A tryptophan sits on a short strand of the target, a cell wall hydrolase from Acinetobacter, at the site approached by a 73-residue minibinder. The structures and outcomes here are all computed, not measured, so every effect on binding is a computational prediction.

Target sequence: MSYSEEFIDFIATIKGEAGICGDISKRAVAHCIMNRIGFGEWAQHTSIMGYLKNDFDALTDETDAVRQVRLEMKSNKISKSTQHIIDLVSPIYNRQEEDFTNGIVLYWSPKAQAQLHKDKPKIYKYPLCTRQK

Starting binder: MSELLNGSQRILHVESVGNIRVYIIEITDDDGSVMFAATAQVSDDDDDSDETPEERLARVKRAIARAMRRYYQ

Backbone model:
Amino acid sequence: MSYSEEFIDFIATIKGEAGICGDISKRAVAHCIMNRIGFGEWAQHTSIMGYLKNDFDALTDETDAVRQVRLEMKSNKISKSTQHIIDLVSPIYNRQEEDFTNGIVLYWSPKAQAQLHKDKPKIYKYPLCTRQK
Amino acid sequence: MSELLNGSQRILHVESVGNIRVYIIEITDDDGSVMFAATAQVSDDDDDSDETPEERLARVKRAIARAMRRYYQ
Repeated sequence: MSYSEEFIDFIATIKGEAGICGDISKRAVAHCIMNRIGFGEWAQHTSIMGYLKNDFDALTDETDAVRQVRLEMKSNKISKSTQHIIDLVSPIYNRQEEDFTNGIVLYWSPKAQAQLHKDKPKIYKYPLCTRQK
Repeated sequence: MSELLNGSQRILHVESVGNIRVYIIEITDDDGSVMFAATAQVSDDDDDSDETPEERLARVKRAIARAMRRYYQ
């Protein structure tokens, strides 16, 4: 039983973008990813893989969290925190959960940004101050 | 029981830029922290639009960016 590369990247992106956030934020990020791809020809890419590699900081930069998720899921030695995210967002990836965000295509988490930029708190002034997603 | 499983959402700003209606929303997480998000509704275009999908996406991104700047000024 192995996970697809696409699904691994989906989980890694969510953990990298919202790993310290609560479940509502994690699910919102998951819906955002799916909504941008389901934006039809409006997505920058025709697949989740292309989208994730070009549009999200966590996957683009290959953060330590992303690298760790990849190691866990490819080895099938999955930590409790990663397994929780898998269980939480699998219904969203499989298009089995109604989108409670009503179609978000951009998000910004001050909590996640503060963690990534602990020595740069002034960046927090603008939700989109680093990159649009 | 589905209340609070999805948190609460509050519309912070609504702006129309051409045929694009942008919503800036606040989502309250289960620990009380907040996340900001944006959605855009694109009205049905005129059938004679020659805009490519990439051009339309760029226009949507600009509309969202404009709405964010106006809201936070």

Each mutant is made from the template, the best binder so far, and compared with it. The template changes only where stated.

Problem. What does Ala38→Pro do in the binder's third strand?

Solution. The mutant scores far below the template, and no reliable complex emerges. Ala38 forms backbone hydrogen bonds with target Val105 and Leu106. Proline lacks an amide hydrogen and fits strands poorly, so it probably breaks this pairing.

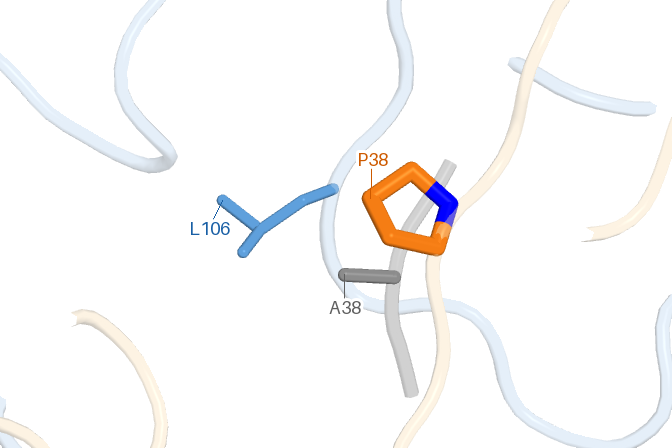
Ala38→Pro beside target Leu106, with the old side chain gray, the new one orange and target residues blue. In every panel, a dashed line is a polar contact in that particular model; the text goes by what most predictions agree on, which may be fewer bonds.

Problem. How does Arg56→Gln, in the binder's helix, fare?

Solution. It is predicted to be tolerated, scoring about level. Neither side chain keeps a lasting hold on the target, which may explain why the charge is dispensable.

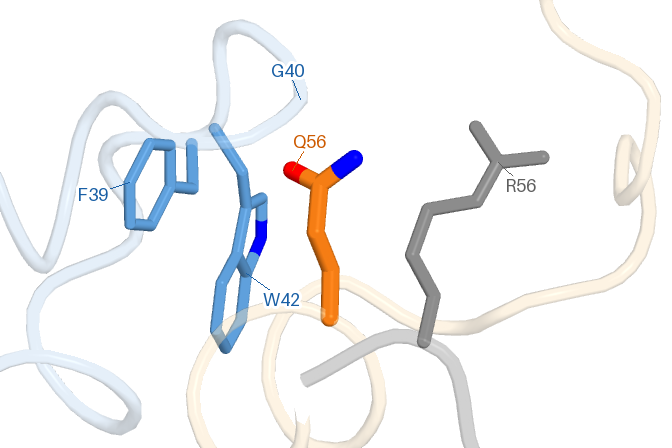
Arg56→Gln with target Phe39, Gly40 and Trp42.

Problem. What follows from Val60→Trp, one turn along the helix?

Solution. The score hardly moves. Valine rests against target Phe39, and tryptophan keeps that contact while reaching target Val105. There seems to be room for the ring but no net reward.

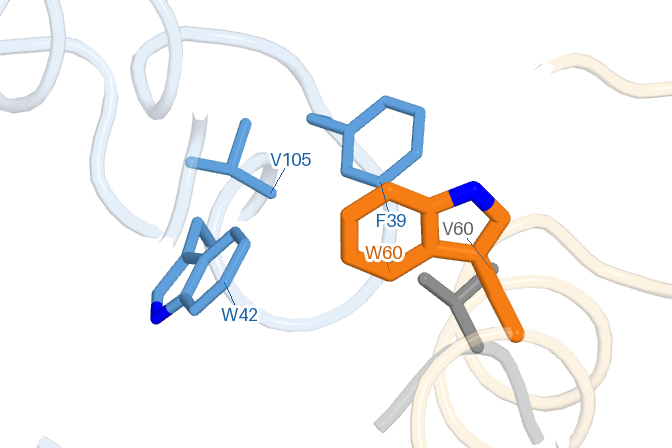
Val60→Trp with target Phe39, Trp42 and Val105.

Problem. What about Arg69→Glu, near the helix's end?

Solution. This is a better predicted binder and becomes the template. Arginine had no stable partner, whereas glutamate forms a salt bridge with target Lys120. The binder also shifts, bringing its Ile24 and Ala38 against target Trp108. Both the complementary charge and the new seating may contribute.

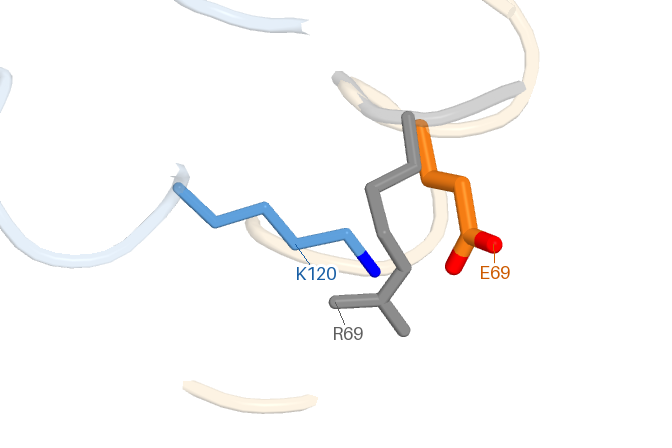
Arg69→Glu with target Lys120, the old binder laid onto the new pose.

Problem. How does Glu69→Gln + Tyr72→Ile change the helix's end?

Solution. The pair is predicted to be damaging. Neutral glutamine loses the bridge to target Lys120. Binder Tyr72 hydrogen-bonded to target Trp108, Gln113 and His117; isoleucine, with neither ring nor hydroxyl, lies against target Pro127 and Leu128 in a shifted pose. Either loss could be responsible.

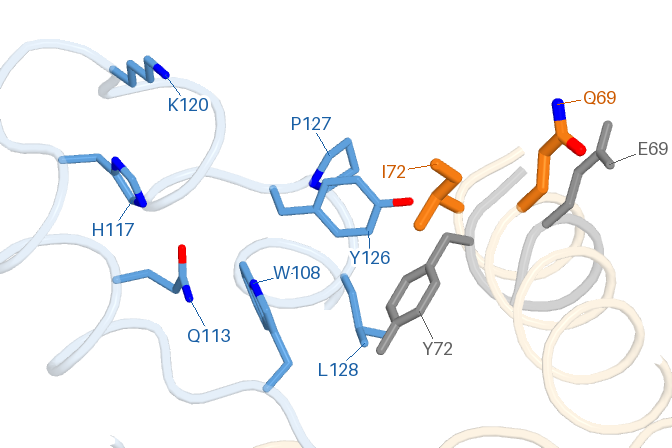
Glu69→Gln + Tyr72→Ile with target Trp108, Gln113, His117, Lys120, Pro127 and Leu128.

Problem. What is the effect of Ala40→Leu in the third strand?

Solution. It scores below the template. Alanine only grazes target Gly103, while leucine reaches target Phe39 and Val105. However, the binder moves, and its Leu5 and Asn6 lose their hydrogen bonds to target Arg27. Leucine may be too long to fit without displacing the binder.

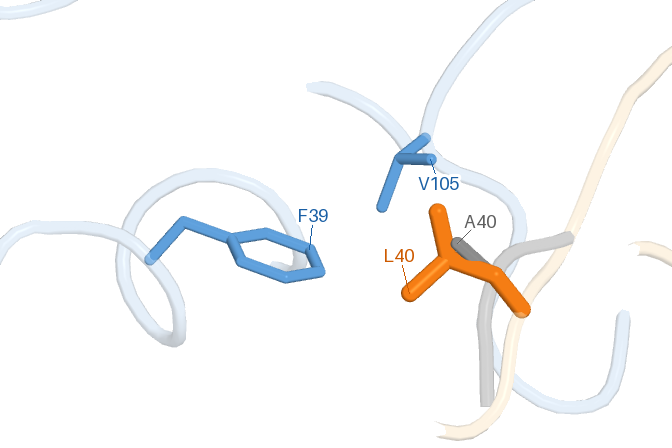
Ala40→Leu with target Phe39 and Val105.

Problem. And Ala40→Val at the same position?

Solution. Valine is predicted to be advantageous and joins the template. It too meets target Phe39, but the pose holds. Its shorter, beta-branched side chain suits a strand and plausibly fills the space without leucine's crowding.

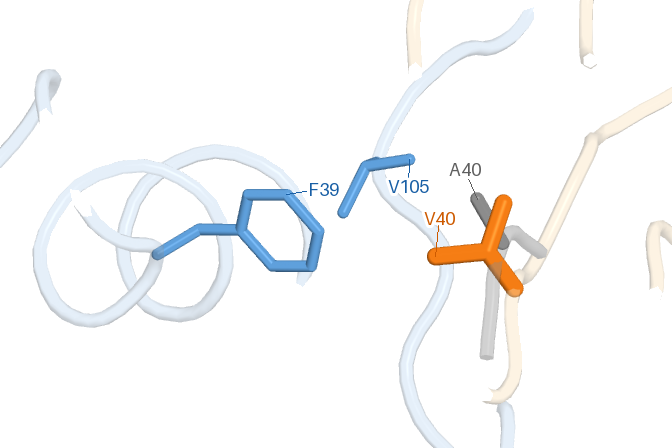
Ala40→Val with target Phe39 and Val105.

Problem. What happens with Phe36→Gly + Met68→Ile, in the third strand and helix?

Solution. The result is a far poorer predicted binder with no dependable placement. Both original side chains lean on target Trp108, and Phe36 also pairs with its backbone and touches target Pro110. Glycine removes the ring and probably loosens the strand, though the isoleucine may share the blame.

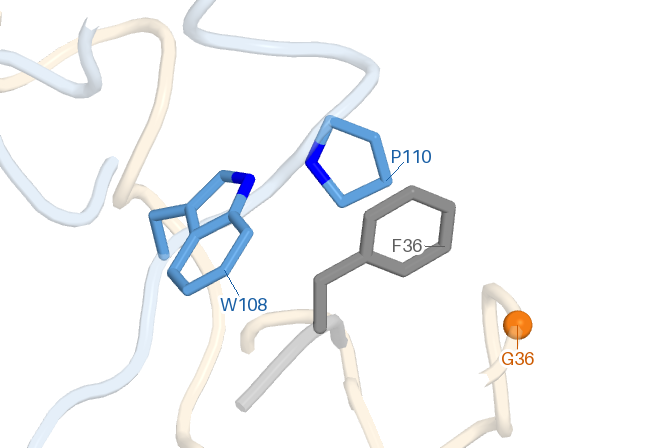
Phe36→Gly with target Trp108 and Pro110, the mutant laid onto the earlier pose.

Problem. How does Ile24→Leu fare in the binder's second strand?

Solution. The mutant falls below the template. Isoleucine lies against target Trp108, but leucine finds no regular partner, and binder Tyr72 loses its hydrogen bond to that tryptophan. Since the side chains are isomers, branching appears to matter more than size here.

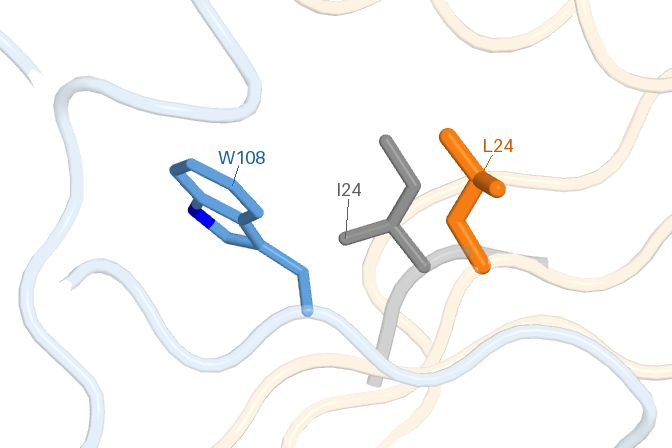
Ile24→Leu with target Trp108.

Problem. What does Ala37→Leu do in the third strand?

Solution. It is predicted to be severely damaging. Alanine nestles against target Ile104 and Tyr107. Leucine keeps the first but trades the second for target Thr101, as the binder shifts and loses its hydrogen bonds to target Arg27. The space seems too tight for leucine.

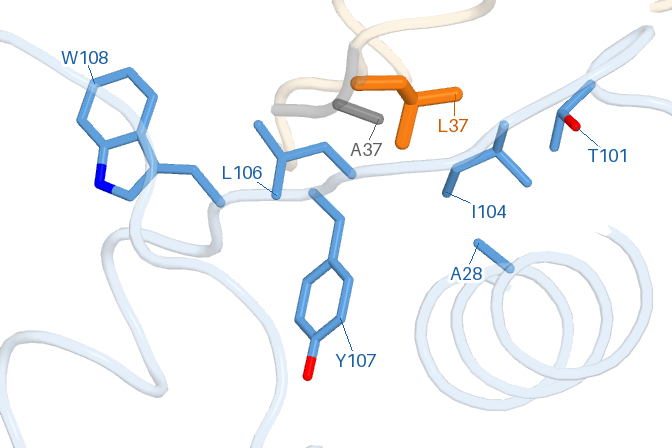
Ala37→Leu with target Ala28, Thr101, Ile104 and Tyr107.

Problem. How does the second strand respond to Ile25→Phe + Asp29→Gly?

Solution. This is a poorer predicted binder. Phenylalanine makes fuller contact with target Ile104, but glycine gives up aspartate's hydrogen bonds to the backbone of target Gly22 and to target Ser25. Losing that polar anchor is a likely cost, although neither mutation is tested alone.

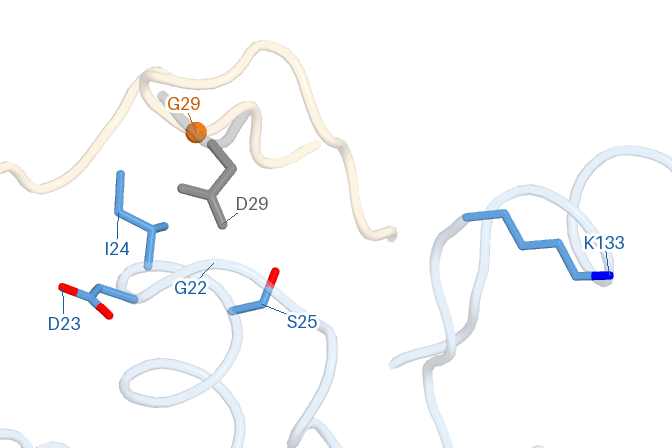
Asp29→Gly with target Gly22, Asp23, Ile24 and Ser25.

Problem. What comes of Gln9→Val in the binder's first strand?

Solution. The score drops far below the template's, leaving no trustworthy pose. Glutamine hydrogen-bonds to the backbone of target Phe100. Valine's short, nonpolar side chain cannot, which suggests that this bond helps position the binder.

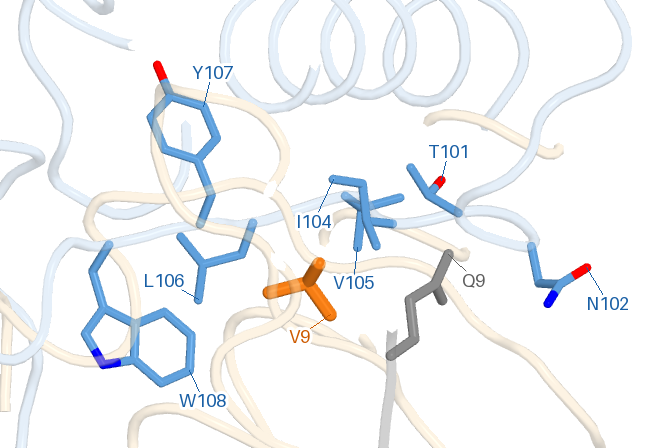
Gln9→Val with target Thr101 through Trp108, the mutant laid onto the earlier pose.

Problem. What about Gly7→Leu + Gln9→Trp, in the opening loop and first strand?

Solution. Again the predicted damage is large and the placement uncertain. Tryptophan replaces the amide that bonded to target Phe100, and leucine adds bulk where glycine just brushed target Ile24. The result fits a need for glutamine, but the loop mutation could also contribute.

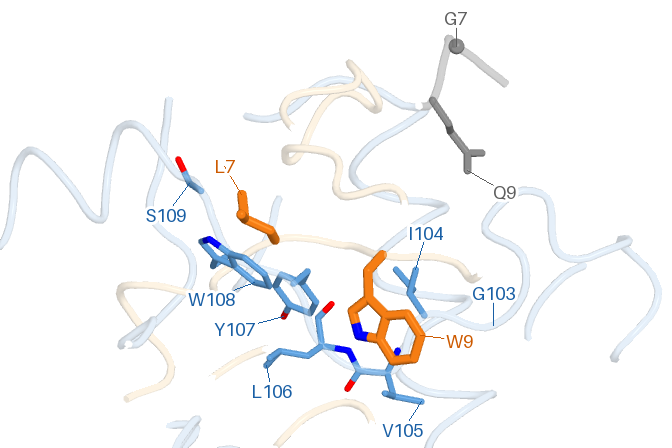
Gly7→Leu + Gln9→Trp with target Gly103 through Ser109, the mutant laid onto the earlier pose.

Problem. How does Ile25→Tyr fare in the second strand?

Solution. It scores far below the template. Isoleucine lightly touches target Thr101 and Ile104, while tyrosine only skims target Asn102, and binder Thr39 loses its hydrogen bond to that residue's backbone. These modest changes do not explain so large a drop, especially as the mutant carrying phenylalanine here fell less.

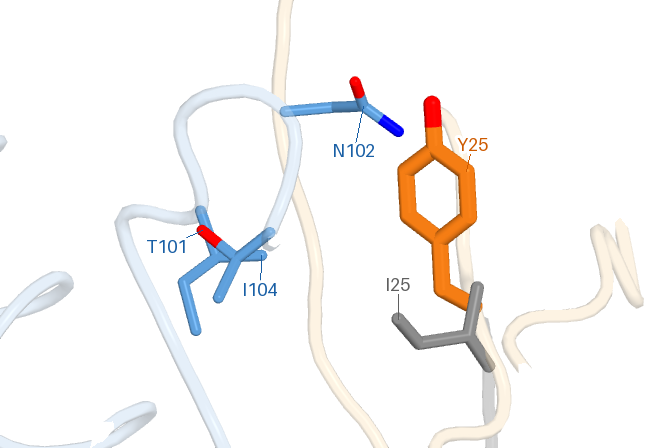
Ile25→Tyr with target Thr101, Asn102 and Ile104.

Problem. What results from Thr39→Ala + Glu54→Ala, in the third strand and helix?

Solution. The pair scores above the template and is carried forward. Threonine's hydrogen bonds to the backbone of target Asn102 and Gly103 disappear, but Ala39 sits against Gly103, and binder Val40 gains a backbone hydrogen bond to it. Ala54 removes a negative charge beside target Glu41. Closer strand pairing, reduced repulsion or both may account for the gain.

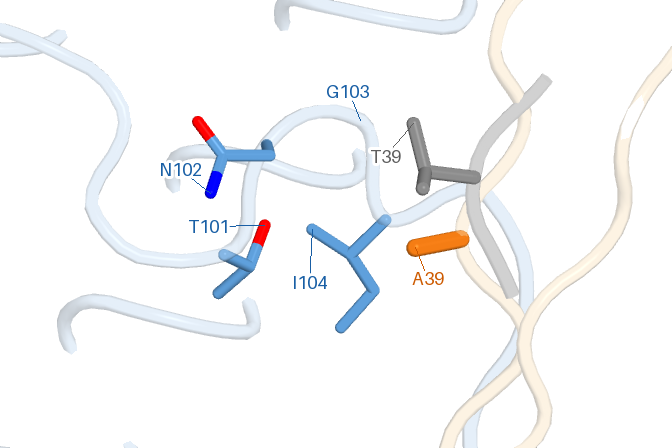
Thr39→Ala with target Thr101, Asn102, Gly103 and Ile104.

Problem. What do Leu4→Val + Lys61→Arg do in the opening loop and helix?

Solution. Together they are predicted to be tolerated, with little change. Leucine's contact with target Glu97 and lysine's with target Trp42 give way to glancing ones, valine near target Arg27 and arginine near target Tyr126 and Pro127. Neither original contact appears essential.

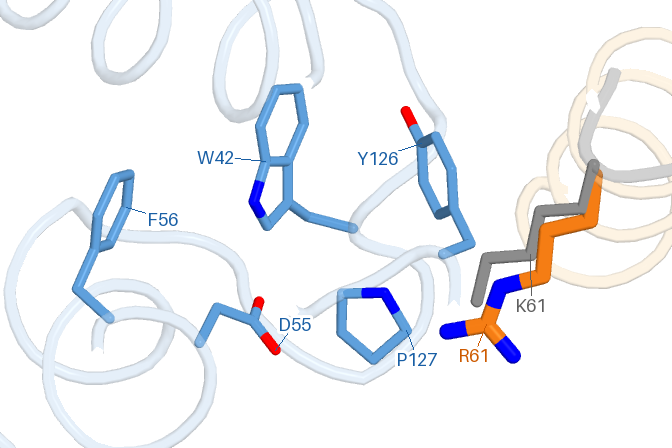
Lys61→Arg with target Trp42, Tyr126 and Pro127.

Problem. And Leu4→Arg in that loop?

Solution. This mutant scores about the same as the template. Arginine makes a salt bridge with target Glu97 but also approaches positively charged target Arg27. Attraction and repulsion may roughly cancel.

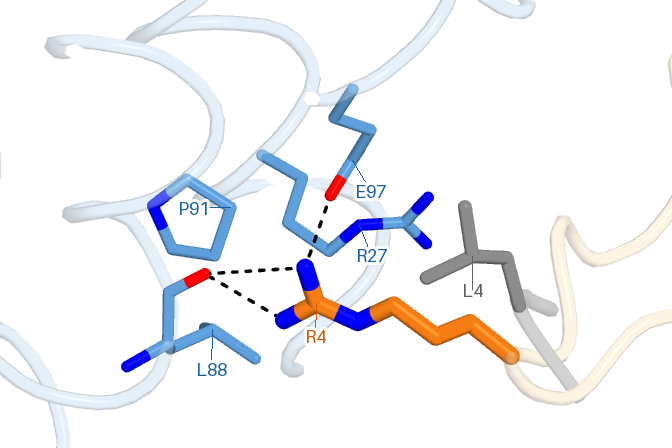
Leu4→Arg with target Arg27 and Glu97.

Problem. How does Glu26→Tyr + Val60→Leu, in the second strand and helix, compare?

Solution. It is a poorer predicted binder. Neither residue at binder position 26 engages the target consistently, and leucine touches target Phe39 just as valine does. The contacts leave the decline unexplained.

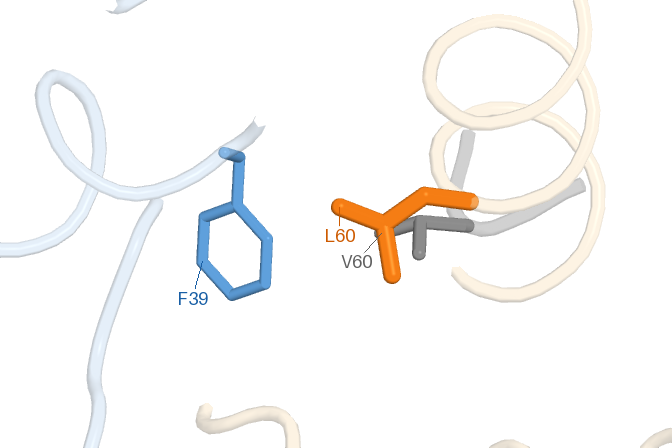
Val60→Leu with target Phe39.

The best design carries Thr39→Ala + Ala40→Val + Glu54→Ala + Arg69→Glu. It scores far above the starting binder, with a confidently predicted interface.

Final binder: MSELLNGSQRILHVESVGNIRVYIIEITDDDGSVMFAAAVQVSDDDDDSDETPAERLARVKRAIARAMERYYQ

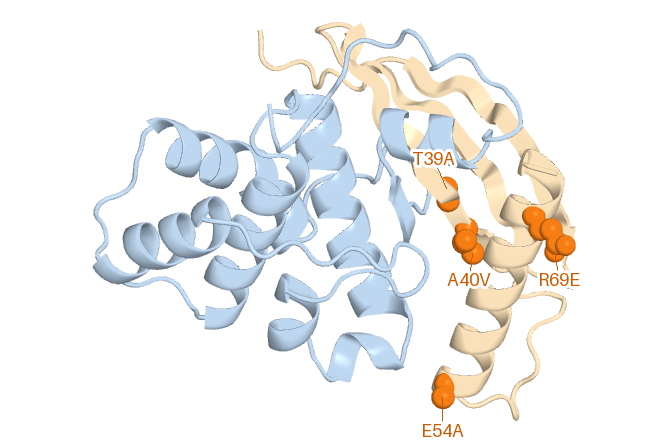
The final complex, with the target pale blue, the binder pale orange and side chains that differ from the start as orange spheres.

The predictions favor a binder whose strand, at positions 36 to 40, pairs with the target's backbone from Gly103 to Trp108. That strand does best with alanine at 37 and 38, valine at 40 and possibly alanine at 39. Target Trp108 appears to want hydrophobic cover from binder Ile24, Phe36 and Met68, with Tyr72 hydrogen-bonding alongside, although only Ile24 is tested alone.

Polar anchors complete the modelled interface: binder Gln9 at the backbone of target Phe100, binder Asp29 at target Gly22 to Ser25, and binder Leu5 and Asn6 at target Arg27. Glutamate is favored over arginine at binder position 69, though its bridge to target Lys120 is not among the final model's contacts. Dropping the acid at binder position 54, near target Glu41, may also help.

Binder positions 4, 56 and 61 look permissive. The predictions argue against proline in the pairing strand, leucine at 24, 37 or 40, tyrosine at 25, and removing the amide at 9.